User: The target is the UPF0303 protein CLV28_1370 from Actinomycetes.

Target sequence: MPAPEPQTLEHVENELRELTFTTFTHEDAWRLGCLLVEMATEREHPVAIDVRRGHQQVFHAALEGSTPDNDSWIVRKVRVVERFGAASYVMNLRAQARGVSFTEWQQLPWQEYAAAGGAVPVVVEGVGPVGVVTVSGLRQEEDHALVVEAMRIHMAGEQD

Starting minibinder: MSQERANAFMDLFYQAVALGKTDEEIAEMITERFSKDELEAMRKKAENHGENRMYKILKAILSQ

Modelled complex:
Amino acid sequence: MPAPEPQTLEHVENELRELTFTTFTHEDAWRLGCLLVEMATEREHPVAIDVRRGHQQVFHAALEGSTPDNDSWIVRKVRVVERFGAASYVMNLRAQARGVSFTEWQQLPWQEYAAAGGAVPVVVEGVGPVGVVTVSGLRQEEDHALVVEAMRIHMAGEQD
Amino acid sequence: MSQERANAFMDLFYQAVALGKTDEEIAEMITERFSKDELEAMRKKAENHGENRMYKILKAILSQ
Repeated sequence: MPAPEPQTLEHVENELRELTFTTFTHEDAWRLGCLLVEMATEREHPVAIDVRRGHQQVFHAALEGSTPDNDSWIVRKVRVVERFGAASYVMNLRAQARGVSFTEWQQLPWQEYAAAGGAVPVVVEGVGPVGVVTVSGLRQEEDHALVVEAMRIHMAGEQD
Repeated sequence: MSQERANAFMDLFYQAVALGKTDEEIAEMITERFSKDELEAMRKKAENHGENRMYKILKAILSQ
């Protein structure tokens, strides 16, 4: 597989720049988790879903067909977001643009960090990053896309 | 492929990378220790998670 094209990374970064929440309470986190469960269930996705606010796991669901390995991927994807302030897919694409694996590039243990799409920071306007929404169980770009879709739907519901 | 075997593959792979092994050296090391079915399972995992160097090495092994 060739290195990602610059427009792919730029496209994802632009997409994420538009995902700024007005608020992110425990209720918001729970509702977003429930939305992801509803979407993934309808689509029969064998995924695990995790929503964190600060250092607290507010929501976690393991859908039919998911495994304990998915929980491990969630934790490792979350660590990437927390350390780098960027979605795990963005860090994957940045590594690809450099022609090296994330693990080789950052020299971080593969057991603790996984730069694969599916973990997206929650950014609140005027505050900054306050949480992480994560899906694990599909191809990395699909895990990422599901999170982004759910965030857009949630944010549309924030409007009057 | 068991999770224990997958983790052993990842350990071997990234130990070799840390030692500065070439793609050819890594290919030889993993082919000696893992079955064709296990290498195919790891190729799919590498593809799904964007592990591009690993994917390239595994694809080369499995396409020969």

Expert: Everything said here about structures and outcomes is computed rather than measured.

User: The first trial is p.Arg53Gln, in binder helix 4, where the arginine forms a salt bridge with target Glu104. What happens?

Expert: It comes out behind the parent, the best design so far, in the prediction. Gln53 finds no lasting contact, and binder Asn52 loses its hydrogen bond to target Gln96. The charge pair probably steadies this stretch of helix.

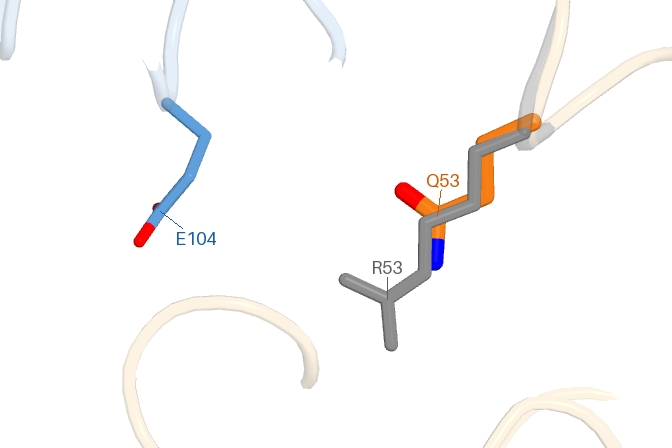
Close-up of p.Arg53Gln, with the old side chain gray, the new one orange and target Glu104 blue. Each close-up shows one of several predicted models, with close polar atoms joined by dashes; the text counts only contacts that most of the models share.

User: His49, in binder helix 3, rests against target Trp73 and Ala116 and has a backbone hydrogen bond to Asn92. What about p.His49Leu?

Expert: The prediction puts it far behind. No reliable bound arrangement emerges, so I can only infer that a branched hydrocarbon poorly replaces the flat, polar ring.

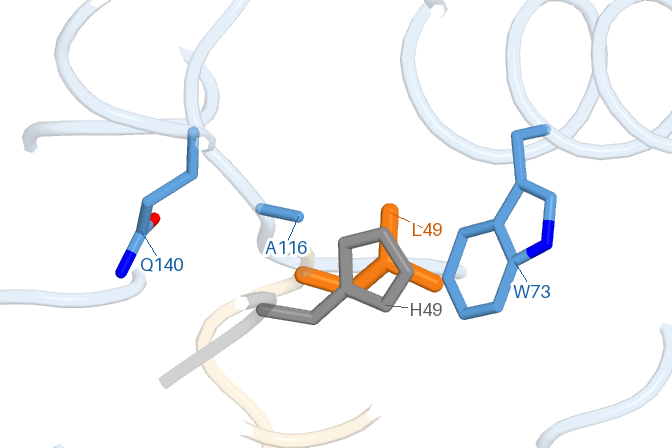
The p.His49Leu substitution with target Trp73, Ala116 and Gln140.

User: Next is p.Asp11His, in helix 1. The aspartate hydrogen-bonds to target Trp110 and Gln111 and lies against Trp110.

Expert: This comes out behind. His11 only grazes those residues, and binder Asn7 loses its contact with Trp110. A compact carboxylate seems better placed to accept the hydrogen bonds.

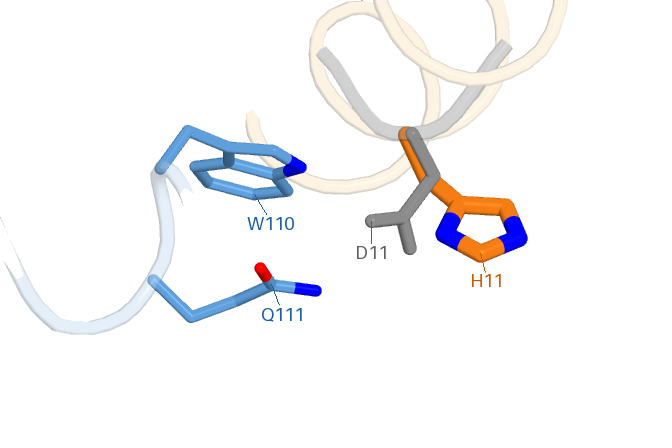
Target Trp110 and Gln111 beside p.Asp11His.

User: And p.His49Phe, replacing the histidine that meets target Trp73, Ala116 and Asn92?

Expert: It falls far behind in the prediction, with no dependable placement on the target. An aromatic ring alone appears insufficient, so histidine's polarity or size may matter.

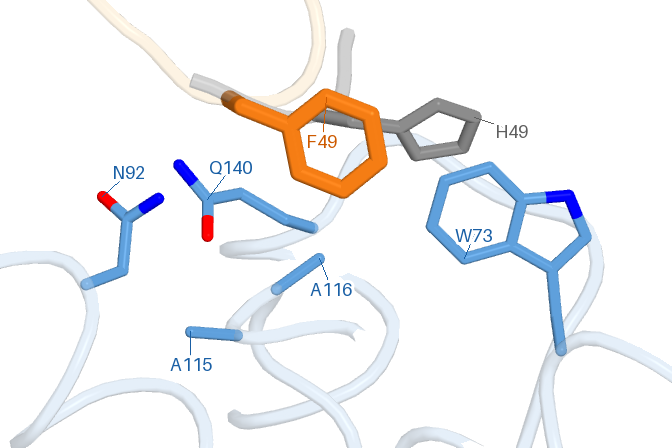
The p.His49Phe variant laid onto the parent's pose, with target Trp73, Asn92, Ala115, Ala116 and Gln140.

User: What does p.Asn52Phe do? This helix 4 asparagine touches target Gln96 and hydrogen-bonds to it.

Expert: It comes out far ahead in the prediction and becomes the parent. Phe52 spreads across target Ala95, Gln96, Gly99, Val100 and Ser101. Covering this partly nonpolar patch with a broad ring likely outweighs the lost hydrogen bond.

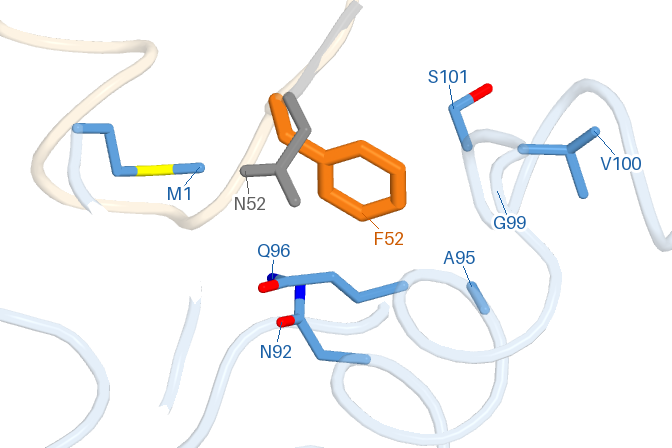
The p.Asn52Phe substitution with target Met1, Asn92, Ala95, Gln96, Gly99, Val100 and Ser101.

User: The next trial pairs p.Phe9Leu with p.Ala18Pro in helix 1. Neither original residue has a persistent target contact.

Expert: The pair lands far behind the parent. Neither new residue engages the target, so contacts don't explain it. Proline may disrupt the helix, or leucine may loosen the binder's core, but their effects can't be separated.

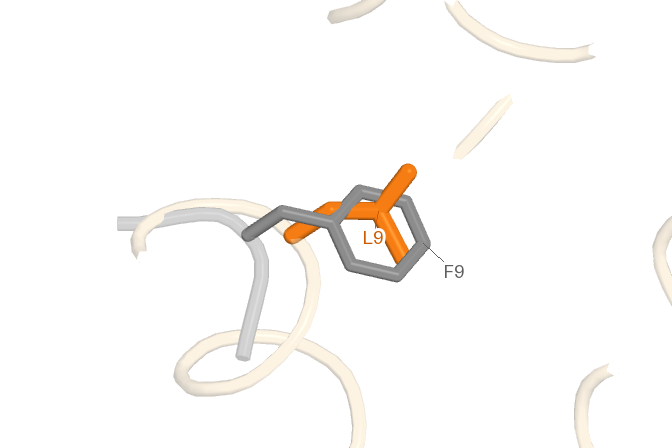
The p.Phe9Leu substitution, with no target residue near enough to draw.

User: How about p.Lys36Arg, at a helix 3 lysine with no regular partner on the target?

Expert: It comes out about level in the prediction, and the parent stays. Arg36 keeps the charge and also stays out of the interface, which plausibly explains the tie.

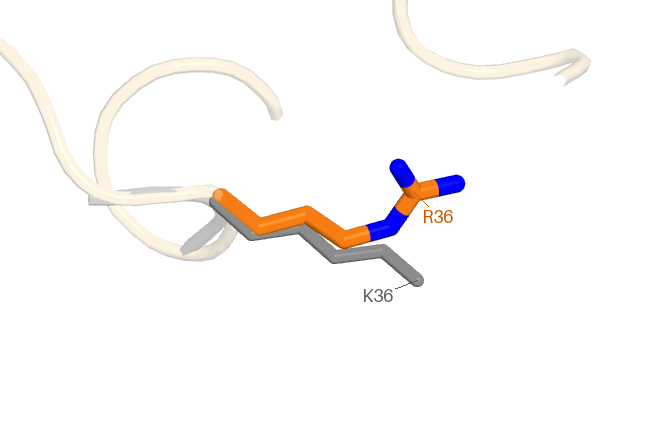
The p.Lys36Arg substitution, with no target residue within drawing range.

User: In the current parent, binder His49 leans on target Trp73. What follows from p.His49Asn?

Expert: The prediction places it behind. Asn49 still meets Trp73, so the contacts offer little explanation. Perhaps a small amide fits the indole less well than histidine's ring does.

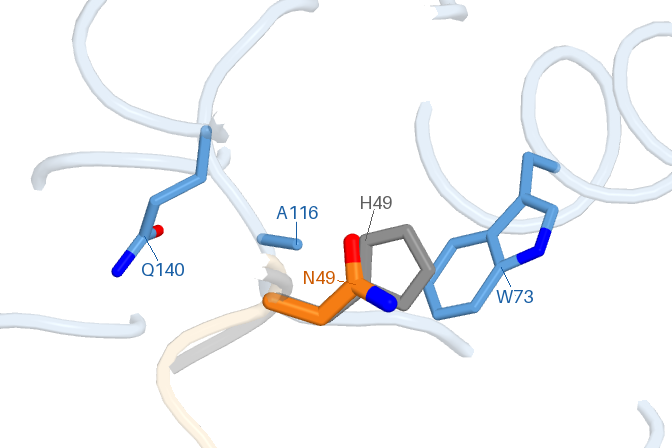
Target Trp73, Ala116 and Gln140 around p.His49Asn.

User: Binder Glu47, in helix 3, now touches target Met1 and forms a salt bridge with Arg139. How does p.Glu47Asp fare?

Expert: It comes out ahead and is carried forward. Asp47 keeps the salt bridge and gives up Met1. The shorter side chain may hold the charge pair with less loss of flexibility.

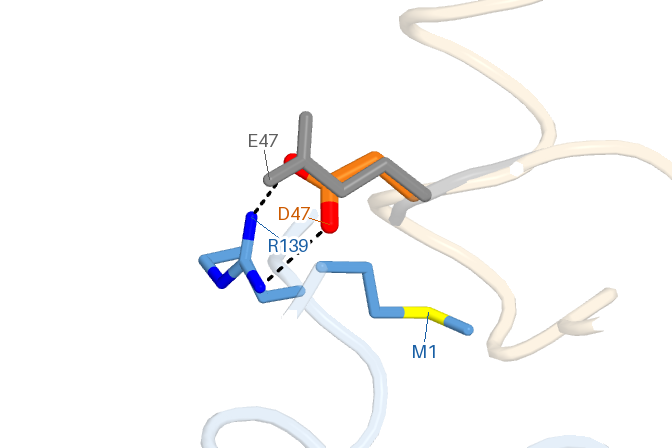
The p.Glu47Asp substitution with target Met1 and Arg139.

User: Then p.Asp47Tyr replaces that aspartate, the partner of target Arg139.

Expert: This one finishes behind in the prediction. Tyr47 lies against Arg139 but cannot form a salt bridge, suggesting that negative charge is worth more here than added surface.

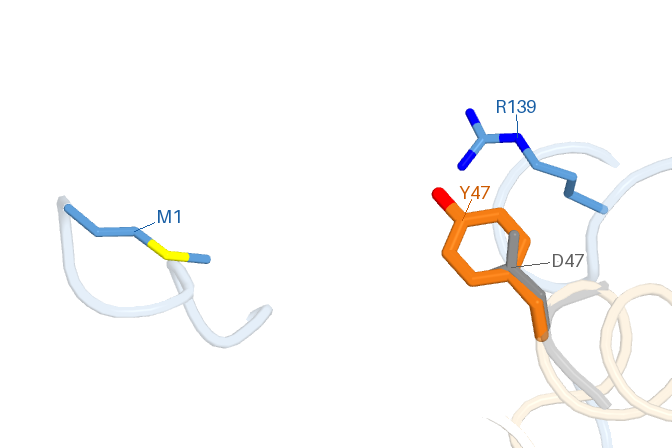
Target Met1 and Arg139 near p.Asp47Tyr.

User: What about p.Val17Asn with p.Lys45Asn? The helix 1 valine sits against target Glu104, and the helix 3 lysine now only brushes target Asp69.

Expert: Together they come out behind. Asn17 skims target Ser101 and Glu104, and Asn45 scarcely reaches Trp73. Binder His49 gains contact with target Ala116, but binder Arg53 loses its salt bridge to Glu104. Disturbance around Glu104 is a plausible cause, though neither substitution is tested alone.

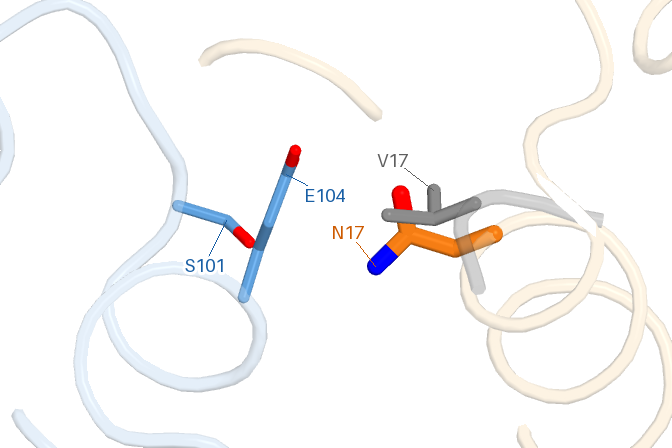
The p.Val17Asn substitution with target Ser101 and Glu104.

User: Next come p.Met10Arg and p.Gln15Glu, together in helix 1. The methionine contacts target Trp110, while the glutamine has no settled target contact.

Expert: The prediction puts the pair ahead, and both enter the parent. Arg10 reaches target Trp73 as well as Trp110, Glu15 stays out of the interface, and binder Phe52 loses touch with target Gly99. Arginine's long, positively charged side chain suits tryptophan rings and may explain the gain, but Glu15 could also contribute.

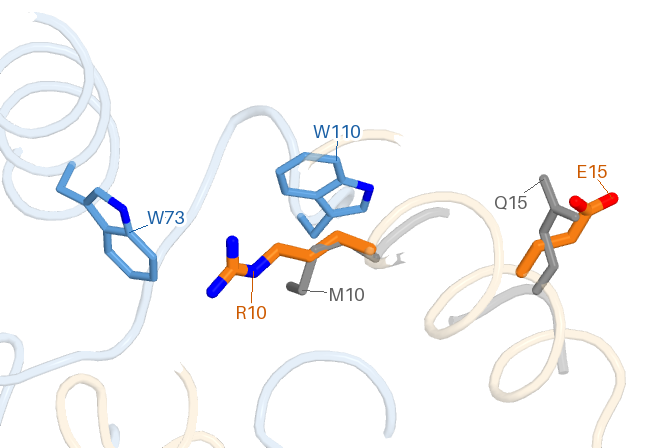
The p.Met10Arg and p.Gln15Glu substitutions with target Trp73 and Trp110.

User: In the binder loop between helices 3 and 4, Gly50 has a backbone hydrogen bond to target Asn92, and Glu51 lightly touches target Met1 and Trp73. What of p.Gly50Tyr with p.Glu51Ile?

Expert: They come out far behind, and the predicted complex is too uncertain to read contacts from. The turn may need glycine's small size and backbone freedom, although the isoleucine could also be responsible.

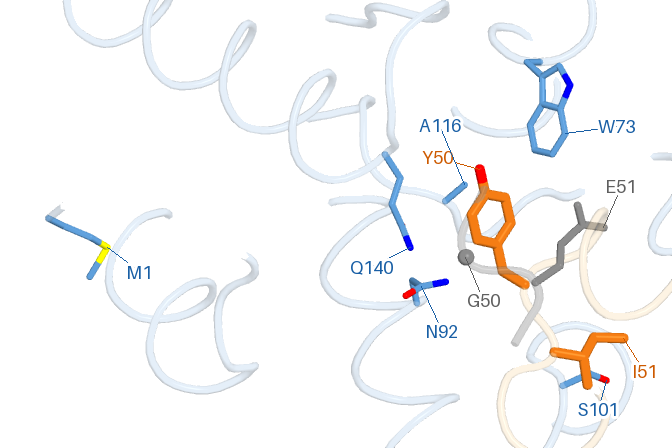
The p.Gly50Tyr and p.Glu51Ile substitutions with target Met1, Trp73, Asn92, Ser101, Ala116 and Gln140.

User: Binder Phe52 covers target Ala95, Gln96, Val100 and Ser101. How does p.Phe52Leu compare?

Expert: It ends up behind in the prediction. Leu52 retains only Gln96, while binder Asn48 gains a hydrogen bond to target Arg139. Being nonpolar is apparently not enough without the ring's reach.

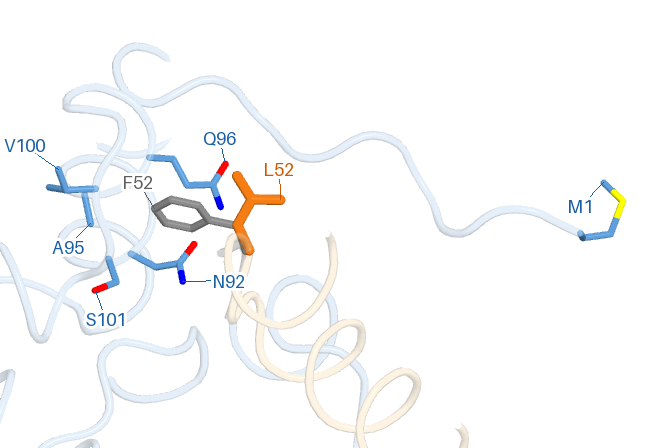
Target Met1, Asn92, Ala95, Gln96, Val100 and Ser101 around p.Phe52Leu.

User: What happens with p.His49Tyr, at the histidine resting on target Trp73?

Expert: It comes out behind, even though Tyr49 contacts both Trp73 and Ala116 of the target. Histidine may offer the best mix of size, flatness and polarity. Asparagine and tyrosine cost less than leucine and phenylalanine, but their parents contain Phe52, so polarity need not be the reason.

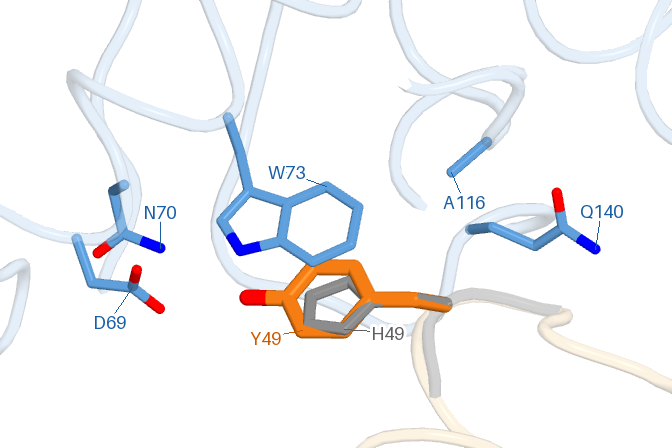
The p.His49Tyr substitution with target Asp69, Asn70, Trp73, Ala116 and Gln140.

User: And p.Asp11Leu? The aspartate still lies against target Trp110 and hydrogen-bonds to it and Gln111.

Expert: The prediction has it behind the parent. Leu11 touches Trp110 but makes neither hydrogen bond. Binder Asn7 also loses target Trp110, and binder Arg10 loses target Trp73. As with histidine here, the losses suggest that aspartate's bonds help position its neighbours.

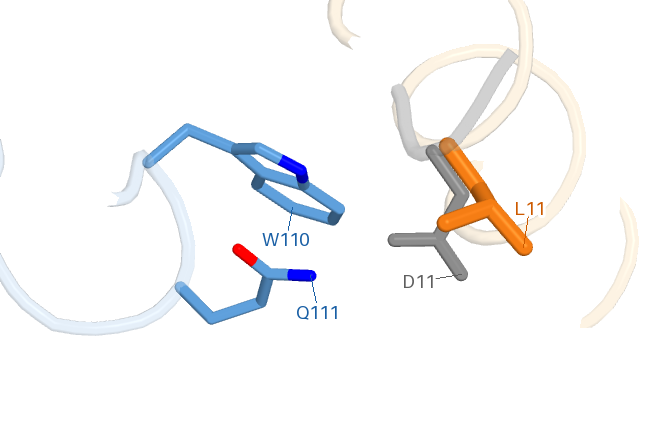
The p.Asp11Leu substitution with target Trp110 and Gln111.

User: Which design is best overall?

Expert: It is the one carrying p.Met10Arg, p.Gln15Glu, p.Glu47Asp and p.Asn52Phe. It comes out far ahead of the starting design, with a confidently predicted interface.

Final sequence: MSQERANAFRDLFYEAVALGKTDEEIAEMITERFSKDELEAMRKKADNHGEFRMYKILKAILSQ

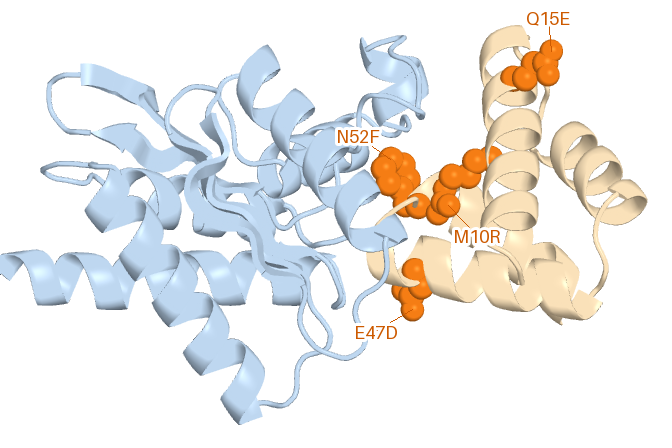
The whole final complex, with the target pale blue, the binder pale orange and side chains that differ from the start as orange spheres.

User: What does this target want from a binder?

Expert: Most clearly, the predictions favor a broad aromatic ring at binder position 52, covering target Ala95, Gln96, Val100 and Ser101. They also favor complementary charges, with a short acid at 47 for target Arg139 and arginine at 53 for target Glu104. Histidine at 49, against target Trp73, is preferred to every replacement tried.

On helix 1, they favor aspartate at 11 for hydrogen bonds to target Trp110 and Gln111, and probably arginine at 10 to span Trp73 and Trp110. Binder Val17 and Gly50 look worth keeping, though each is changed only in a pair. The remaining modelled contacts are untested: binder Gln3 meets target Asp69, Asn7 meets Trp110, Tyr14 meets Thr103 and Trp110, Asn48 pairs backbones with Gln140, and Tyr55 meets Met1.

The predictions argue against removing either salt bridge, giving up the hydrogen bonds of binder Asp11, or trading Phe52 for a smaller side chain. More tentatively, they disfavor proline in helix 1 and bulky residues in the loop at 50 and 51.